# Reading a Binder Interface One Edit at a Time: A START Domain Target

The target is a START domain-containing protein from a Verrucomicrobiota bacterium, and the sequence shown may be only one domain of it. START domains are best known for holding lipids in a greasy pocket. The binder is a small helical protein of 82 residues.

Target sequence: MRKGTTAVSIACVFSGLATLAGSSRGSLDNSDWVQLSKNDSLAIFARARPGCPIKELRAVGAIDAPNWVVKNVIDGVEDYPSFMPYTTKTKIIERKLNQVISYLRLDPPLVGARDVTVSVSCEAQKHEDGTTSYRVHWEPVNSLGPSPSPGVTRITLDQGSWILEPTDGGKKTIATYTILTDGGGGLPAFVINFANRQGVENLFSAIRKQIGVTKYSLNRPAD

Starting binder: QDLKEELDEKLDDMLDKFLAEHPGFDEEDFEILEKLMLEFMKKFAEKHGFSEEEYEEMKEELKRFMRIVYAIFFPEDFEKDR

The predicted pose of the binder on its target:
């Protein structure tokens, strides 16, 4: 019971980016990424957005599982309370063919509870060589979720994406994660930017552990 | 332009530079960083003519936010209520 606890960011797990294949929808901002860190397992970049004190983050790292397994972990929103730190409640509000509306609540220590409702869209792209890439992106849609609760900070900026590309003959994944999120609650930007940076590292660590759980390797994702 | 926004930008820059210079950030590094930020805040308050009451409020707010930073870096120590 008094076990150590994994470090946790107040940053939300989900938030959105269009695909790399959508280069015509890209902006000149894609060239403005500044590398913050790089080691053998993860490279983290940041980009300032005009008029926004919160930095957009991008992380690129390998994950030792087929990308469809990684996709299953990311899709397992109802499992998040068991492995995503400080995520205490999730609820699927609506499922559509290519879209899921999900409510998430996080209860990090010292900073109080936060919540958000997001629209999560996913796509699979088959390539000529028979491999498949997956794209997941989300944006906030609090109007489709529960009303704000007293004492719970409503997150209004939470957008990002995953791009999951196969590598090593489909045995491994190159994952690109992009996030722009503000945990809110009157925290100064330097705390939020710092929390988001640590949150990206913690997210990759959590997923790298979770891919070992057998349930995610049983069936390829629908789509 | 709000003085709060200027202060936040400066603190963010200080944090980024400090982390780049101190790989393997530990509790001793945290103590040094907090001290540097408090010293910067004192100079910032003097430069902009803040009252002693305003400065004390700024100092307590920074300490509160640094406790949050501490919890992010050292969650095992924080969650093991001692």
């Amino acid at each position: 019971m008094r076990k150590g606890t994994t470090a946790v960011s107040i940053a939300c797990v989900f938030s959105g980016l269009a695909t790399l294949a959508g280069s015509s929808r890209g902006s000149l901002d894609n060239s403005d990424w500044v590398q913050l860190s790089k080691n053998d397992s993860l490279a983290i970049f940041a980009r300032a957005r005009p008029g926004c004190p919160i930095k957009e983050l991008r992380a690129v790292g390998a994950i030792d599982a087929p990308n469809w397994v990684v996709k299953n972990v990311i899709d397992g929103v109802e499992d998040y309370p068991s492995f995503m730190p400080y995520t205490t409640k999730t609820k699927i509000i609506e499922r559509k063919l290519n879209q899921v509306i999900s409510y998430l609540r996080l209860d990090p220590p010292l900073v109080g509870a936060r919540d958000v409702t997001v629209s999560v869209s996913c796509e699979a792209q088959k390539h000529e060589d028979g491999t498949t890439s997956y794209r997941v992106h989300w944006e906030p849609v609090n109007s489709l979720g529960p009303s704000p609760s007293p004492g719970v900070t409503r997150i209004t900026l939470d957008q990002g994406s995953w791009i999951l590309e196969p590598t090593d003959g489909g045995k491994k994944t190159i994952a690109t994660y992009t996030i722009l999120t503000d945990g809110g609650g009157g925290l100064p930007a330097f705390v939020i930017n710092f929390a988001n940076r640590q949150g990206v590292e913690n997210l990759f660590s959590a997923i790298r552990k979770q891919i070992g759980v057998t349930k995610y390797s049983l069936n390829r994702p629908a789509d | 332009q709000d003085l709060k926004e200027e202060l936040d930008e400066k603190l963010d820059d200080m944090l980024d530079k400090f982390l780049a210079e101190h790989p393997g950030f530990d509790e001793e590094d945290f103590e040094i960083l907090e001290k540097l930020m408090l010293e910067f805040m004192k100079k910032f308050a003097e430069k902009h003519g803040f009252s002693e009451e305003e400065y004390e409020e700024m100092k307590e707010e920074l300490k509160r936010f640094m406790r949050i930073v501490y919890a992010i870096f050292f969650p095992e120590d924080f969650e093991k209520d001692r």

The starting design lays two of its helices against the target. From helix 1, the binder's Leu11 and Asp12 rest on the target's Phe190, while Leu15 and Leu19 rest on the target's Phe194. Asp12 and Asp16 also form salt bridges with the target's Lys55. From helix 3, Leu62 meets Phe190, Phe65 sits among Leu187, Pro188 and Val191, Ile68 meets Val111, Val69 and Phe73 cover Phe194, and Ile72 reaches Ala195 and Gln198. Helix 4 adds an edge: Pro75 and Glu76 lie near the target's first residues, and Phe78 lies on Pro109 and Leu110.

Structures and binding effects here are all computed predictions, not measurements. Each variant below is compared with the incumbent, the best design so far, which starts as the sequence above.

## 1. F78Y

Phe78 sits on helix 4, at the edge of the interface. In which direction does F78Y move binding to the target?

Binding is predicted to improve, so F78Y is carried forward into a new incumbent. The contacts don't explain it. Phe78 rests on the target's Pro109 and Leu110, whereas Tyr78 is modelled only grazing the target's Met1. A tyrosine keeps the aromatic ring and adds a polar hydroxyl, which may suit a partly exposed edge, but that is a guess.

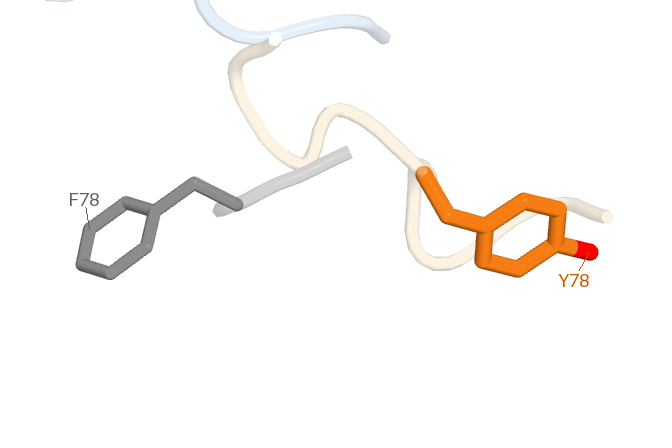
Close-up of F78Y, with the old binder laid onto the new pose, the old side chain gray and the new one orange; target residues are blue in these close-ups, but none is near enough to be drawn here. Dashes in these pictures mark polar contacts in a single prediction; the description keeps to bonds found in a majority of the models.

## 2. L11N + L19K

Two leucines on helix 1 become polar in the same variant. Does L11N + L19K make the binder stick better to the target?

No, it is predicted to make binding much worse, and the incumbent stays. In the incumbent, Leu11 covers the target's Phe190, and Leu19 lies against Phe194 and Arg197. For the variant, the model finds no dependable placement, so no new contacts can be read. Putting polar groups where the target offers aromatic rings, with a positive lysine near a positive arginine, probably hurts, though the pair can't be split into separate effects.

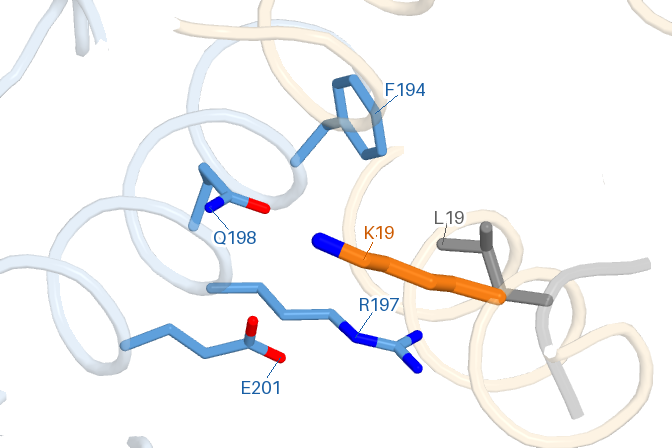
Close-up of L19K, with the variant laid onto the earlier design's pose, near the target's Phe194, Arg197, Gln198 and Glu201.

## 3. L11Q

Now Leu11 changes alone, to a longer polar residue. Weaker or stronger: the binder with L11Q?

Neither; predicted binding is about the same, and the incumbent stays. Gln11 still lies against the target's Phe190, as Leu11 does. The modelled pose shifts, and the binder's Met37 now meets Phe190 while Tyr78 meets Leu110. Glutamine's uncharged chain is probably long enough to keep covering the ring.

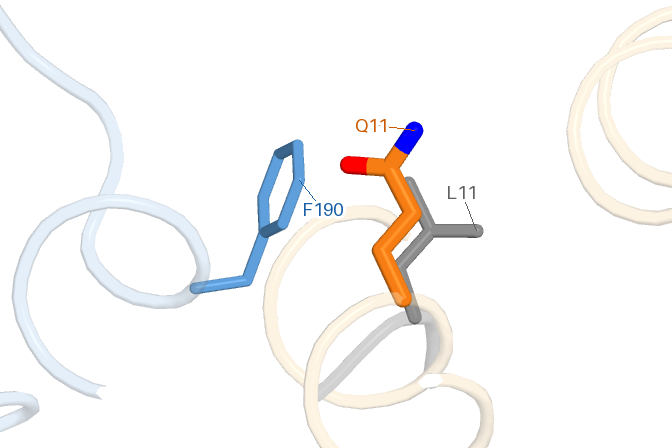
Close-up of L11Q beside the target's Phe190.

## 4. L15H + E79R

One edit falls mid-helix 1, the other on helix 4. Does L15H + E79R make this binder stickier to the target?

No, it is predicted to be far less sticky, and the incumbent stays. Leu15 rests on the target's Phe194 in the incumbent, and Glu79 just reaches the target's Arg2. The variant has no placement reliable enough to show what replaces them. Histidine is more polar than leucine, and Arg79 would set like charges near each other, so either edit could contribute; the variant doesn't say which matters more.

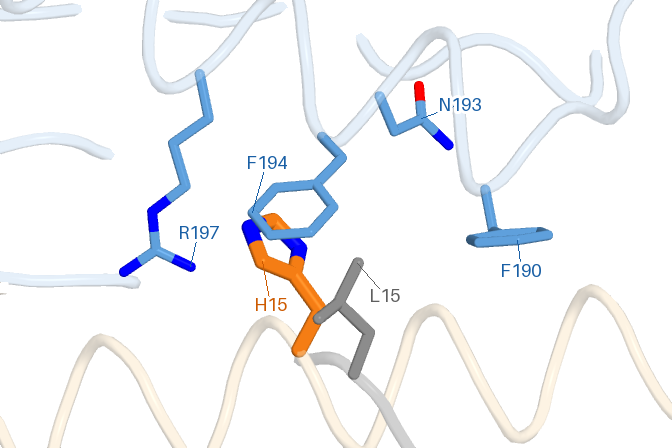
Close-up of L15H near the target's Phe190, Asn193, Phe194 and Arg197.

## 5. K4P + A20L

Lys4 lies in the loop before helix 1, and Ala20 lies on that helix. Is the K4P + A20L variant predicted to bind the target more strongly?

Yes, it appears to bind more strongly, and both edits join the incumbent. Position 4 has no steady contact with the target before or after. Ala20 only brushes the target's Leu36, while Leu20 settles against Leu36 and Lys38. The larger greasy side chain plausibly helps by covering more of the target, but K4P arrives with it, so the gain can't be assigned to A20L alone.

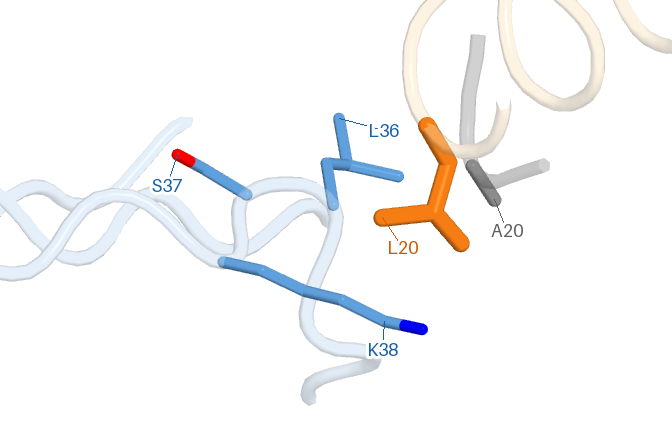
Close-up of A20L beside the target's Leu36, Ser37 and Lys38.

## 6. D8N

Asp8 is on helix 1, and asparagine is nearly its size but uncharged. In which direction does D8N move binding to the target?

Binding is predicted to deteriorate, and the incumbent keeps Asp8. In the incumbent, the Asp8 side chain hydrogen-bonds to the target's backbone at Ala189 and Phe190 and rests on Pro188 and Ala189. Asn8 merely skims those three residues, and the binder's Phe65 also loses its hold on Leu187. Since the size hardly changes, the lost charge is the likely cause.

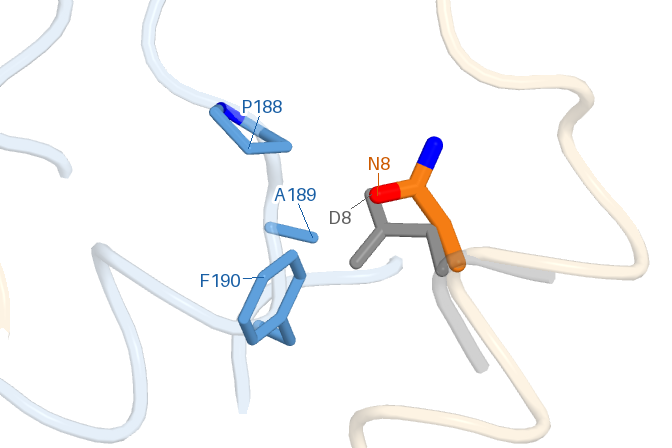
Close-up of D8N at the target's Pro188, Ala189 and Phe190.

## 7. I72L

Ile72 faces the target from helix 3, and leucine is its isomer. Does I72L make the binder stick better to the target?

No, binding is predicted to stay roughly where it is, and so does the incumbent. Ile72 touches the target's Ala195 and Gln198; Leu72 keeps Ala195 but lets go of Gln198. The two side chains are equally greasy and of similar bulk, which probably explains the small effect.

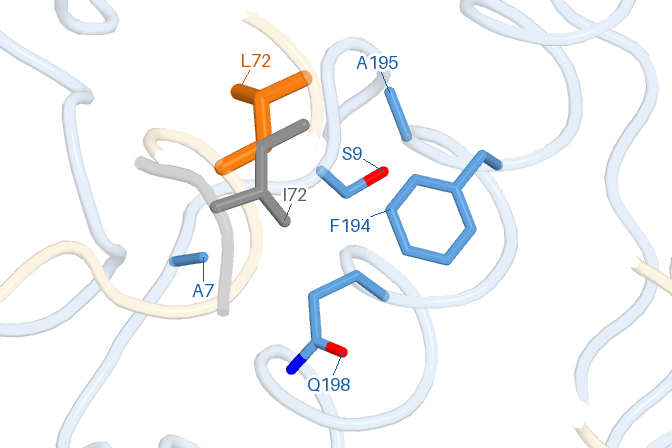
Close-up of I72L near the target's Ala7, Ser9, Phe194, Ala195 and Gln198.

## 8. E76Q + R82L

Glu76 is on helix 4, and Arg82 is the binder's last residue. Weaker or stronger: the binder with E76Q + R82L?

Neither, by prediction, and the incumbent stays. Glu76 has only a passing contact with the target's Thr5, which Gln76 doesn't keep. Position 82 has no steady contact in either version. With so little at stake at both sites, a flat result is unsurprising.

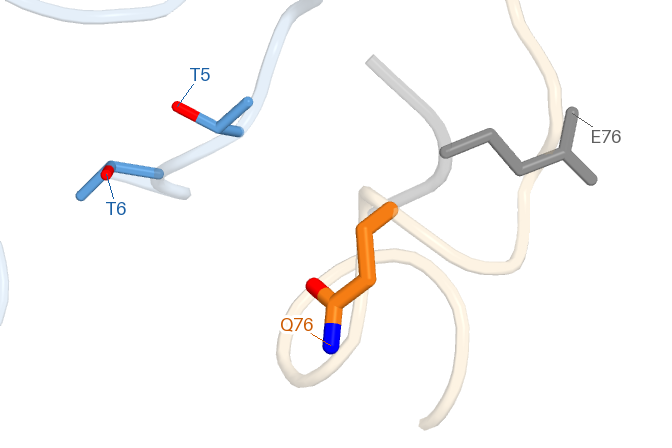
Close-up of E76Q near the target's Thr5 and Thr6.

## 9. D13Y + I68M

Asp13 is on helix 1, and Ile68 is on helix 3. Does D13Y + I68M make this binder stickier to the target?

No, it is predicted to be much less sticky, and the incumbent stays. Position 13 has no steady contact either way. Ile68 rests on the target's Val111; Met68 does too, and adds Leu187. Meanwhile the binder's Leu62 leaves Phe190 and Phe65 leaves Leu187. Met68 may be displacing Phe65 from Leu187, but the contacts don't clearly account for so large a drop, and the two edits aren't separated.

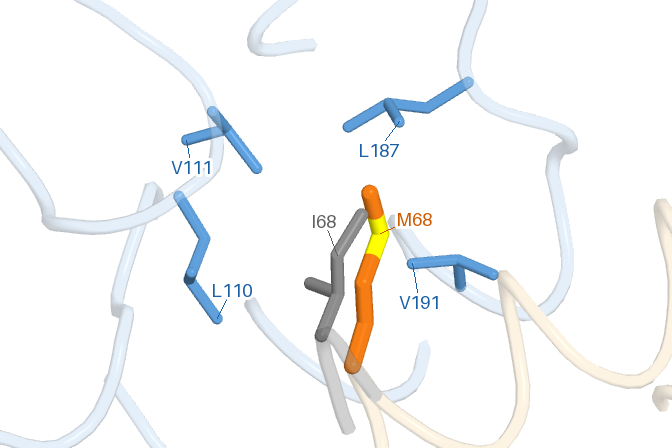
Close-up of I68M near the target's Leu110, Val111, Leu187 and Val191.

## 10. L3A + P75K

Leu3 is in the opening loop, and Pro75 is at helix 4. Is the L3A + P75K variant predicted to bind the target more strongly?

No, it appears to bind far more weakly, and the incumbent stays. Leu3 lightly touches the target's Pro188 and Phe190, and Pro75 rests on the target's Lys3 and Gly4. Ala3 and Lys75 keep no steady contact. A likely contributor is the new lysine's positive charge near the target's own Lys3, though the shortened residue 3 may matter as well.

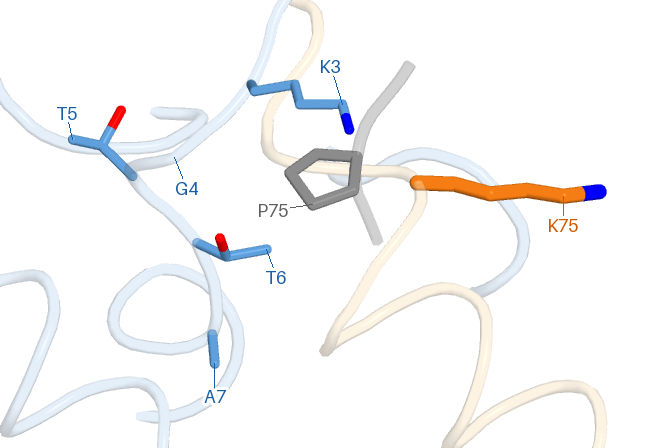
Close-up of P75K near the target's Lys3, Gly4, Thr5, Thr6 and Ala7.

## 11. D8F

Position 8 returns, this time with a large aromatic residue. In which direction does D8F move binding to the target?

Binding is predicted to deteriorate sharply, and Asp8 stays in the incumbent. Phe8 does lie against the target's Pro188 and Phe190, but the hydrogen bonds to the backbone of Ala189 and Phe190 are gone. The pose shifts, and the binder's Phe65 again loses Leu187. Greasy contact evidently doesn't replace what the small, charged aspartate offers here, an inference that also fits D8N.

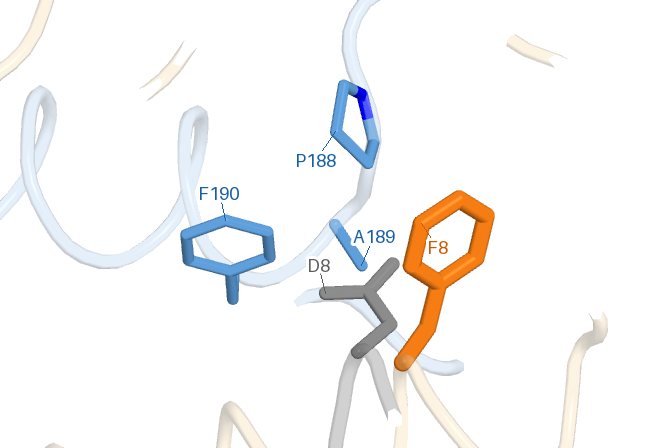
Close-up of D8F at the target's Pro188, Ala189 and Phe190.

## 12. D16N + L62N

An aspartate on helix 1 and a leucine on helix 3 both become asparagine. Does D16N + L62N make the binder stick better to the target?

No, it is predicted to make binding much worse, and the incumbent stays. Asp16 forms salt bridges with the target's Lys55 and Arg197 while resting on Leu36; Asn16 keeps only Leu36. Leu62 covers Phe190, and Asn62 touches nothing steadily. Leu15 picks up Phe190, but Asp8 loses its contacts with Pro188 and Ala189 and its hydrogen bond to Ala189. Lost charge pairing and lost greasy cover are both plausible causes, and they can't be weighed separately.

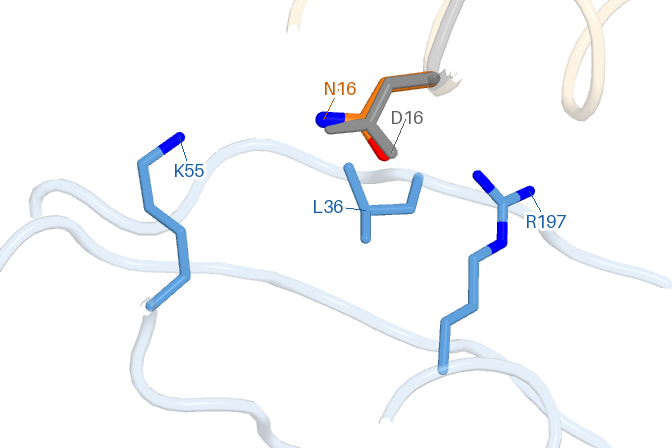
Close-up of D16N near the target's Leu36, Lys55 and Arg197.

## 13. L11F

Leu11 changes once more, to an aromatic residue. Weaker or stronger: the binder with L11F?

Stronger, by prediction, and L11F joins the incumbent. Phe11 rests on the target's Phe190 just as Leu11 does, while the binder's Leu62 gives up its own contact there. A broad aromatic side chain probably suits an aromatic partner, enough to outweigh that loss.

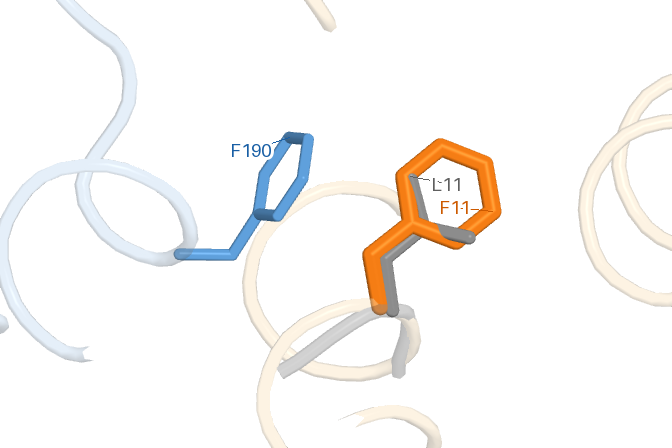
Close-up of L11F beside the target's Phe190.

## 14. R67K

Arg67 is on helix 3, and lysine keeps its positive charge. Does R67K make this binder stickier to the target?

No, it is predicted to be about equally sticky, and the incumbent stays. Both side chains make only slight contact with the target's Leu110. With the charge kept and so little contact to lose, there is little reason for a change.

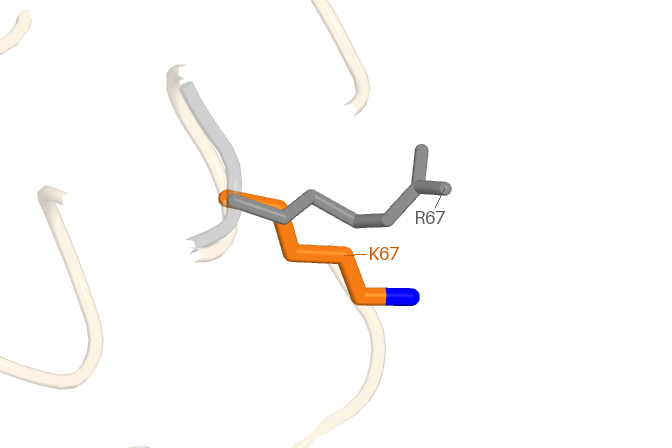
Close-up of R67K, with no target residue near enough to be drawn.

## 15. F73W

Phe73 sits on helix 3, and tryptophan is larger and can hydrogen-bond. Is the F73W variant predicted to bind the target more strongly?

No, it appears comparable, and the incumbent keeps Phe73. Phe73 lies on the target's Phe194. Trp73 does the same, adds Gln198, and forms a hydrogen bond to the backbone of Phe194; the binder's Leu3 also reaches Phe190. The contacts don't explain why these additions bring no predicted gain.

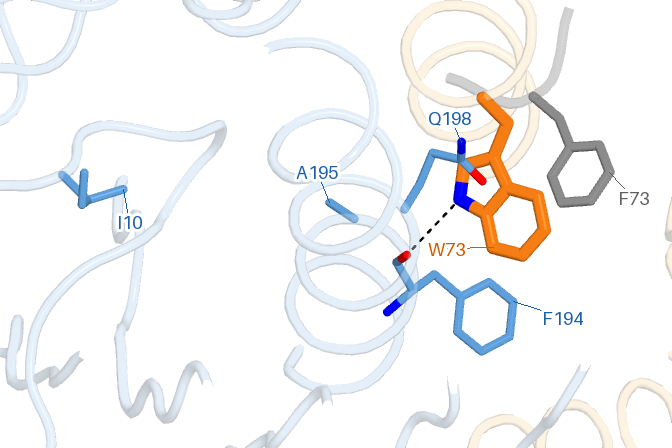
Close-up of F73W near the target's Ile10, Phe194, Ala195 and Gln198.

## 16. F25M + V69M

Phe25 is in a loop, and Val69 is on helix 3. In which direction does F25M + V69M move binding to the target?

Binding is predicted to improve, and both edits enter the incumbent. Position 25 has no steady contact before or after. Val69 touches the target's Phe194, while Met69 spans Phe190, Val191 and Phe194, and the binder's Leu3 now meets Phe190. Methionine's longer greasy chain is a plausible source of the gain, but F25M hasn't been tested apart from it.

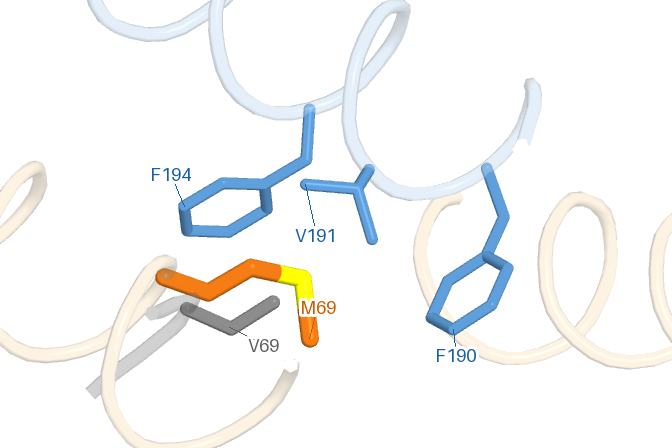
Close-up of V69M beside the target's Phe190, Val191 and Phe194.

## 17. F73R

Position 73 is tried again, now with a long, positively charged side chain. Does F73R make the binder stick better to the target?

No, binding is predicted to stay roughly where it is, and Phe73 remains. Phe73 rests on the target's Phe194 and Gln198; Arg73 keeps only Phe194. The binder's Leu15 also leaves Phe190, and Asp16 leaves Leu36. Those losses would suggest a weaker binder, so the contacts don't explain the level result.

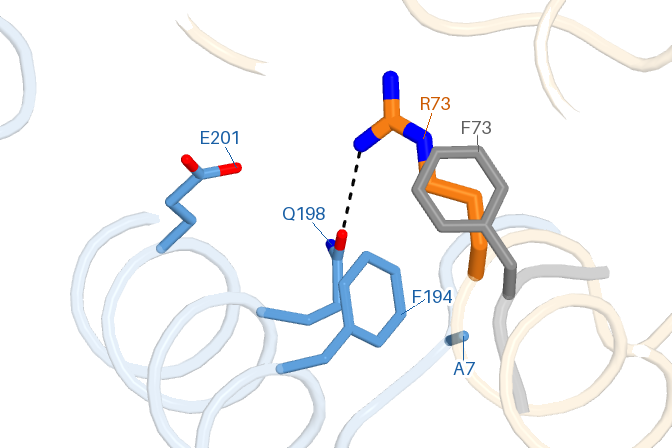
Close-up of F73R near the target's Ala7, Phe194, Gln198 and Glu201.

## 18. E21K

Glu21 is on helix 1, and lysine reverses its charge. Weaker or stronger: the binder with E21K?

Neither, by prediction, and the incumbent stays. Neither side chain has a steady contact with the target, so even a reversed charge probably has little to act on.

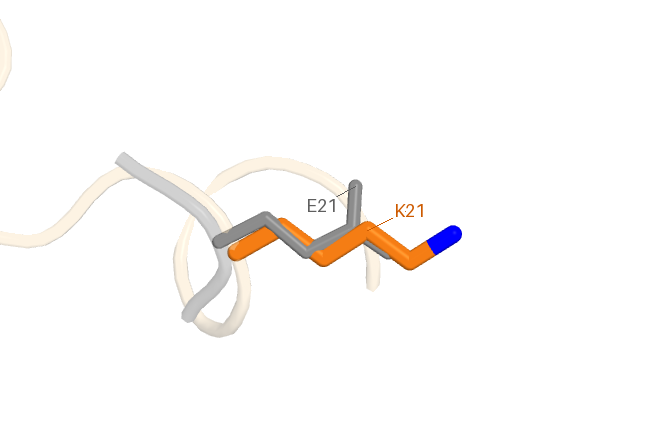
Close-up of E21K, with no target residue near enough to be drawn.

## The best design and what this target wants

The overall best is the incumbent left by F25M + V69M. It carries F78Y, K4P, A20L, L11F, F25M and V69M, and is predicted to bind far better than the starting design.

Final binder: QDLPEELDEKFDDMLDKFLLEHPGMDEEDFEILEKLMLEFMKKFAEKHGFSEEEYEEMKEELKRFMRIMYAIFFPEDYEKDR

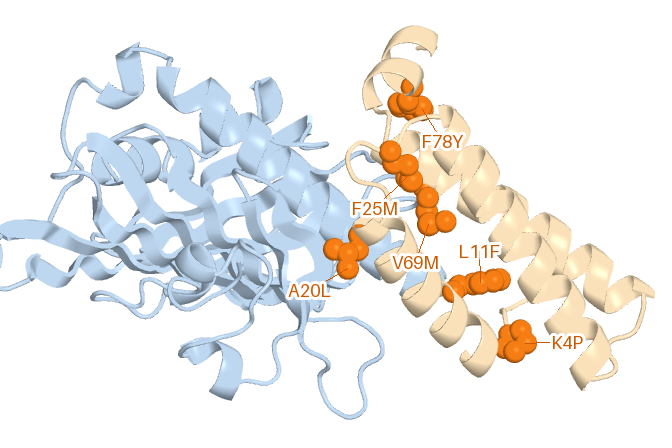
The whole final complex, with the target pale blue, the binder pale orange, and the side chains that differ from the start shown as orange spheres.

The predictions favor a binder built around the target's Phe190 and Phe194. In the final model, Phe11, Leu15, Phe65 and Met69 all touch Phe190, and Leu15, Leu19, Met69, Ile72 and Phe73 touch Phe194. These positions mostly want greasy side chains. At position 11, phenylalanine is predicted to beat leucine, while glutamine merely matches leucine. Met69 looks favorable, as does Leu20 beside Leu36, but each arrives with a second edit, so some doubt remains.

Around that greasy center, the predictions favor a few well-placed negative charges. Asp8 is the clearest case: both asparagine and phenylalanine are predicted to weaken binding there, so position 8 wants a small, charged side chain that can hydrogen-bond to the target's backbone. Asp12 and Asp16 pair with Lys55. Keeping Asp16 is prudent, although its only test also removes Leu62.

Some positions look forgiving. Position 73 accepts tryptophan or arginine, and position 72 accepts leucine, with little predicted change. Swaps at 67 and 21, where contact is slight or absent, are also predicted to be neutral. At position 78, tyrosine is favored over phenylalanine for reasons the contacts leave open.

What to avoid is polar replacement of the leucines facing the two phenylalanines, and added positive charge near the target's Lys3, Arg2 or Arg197. Every variant of those kinds that falls sharply combines two edits, so these are sensible cautions, not proven rules. L11Q is a reminder that one polar swap can be tolerated.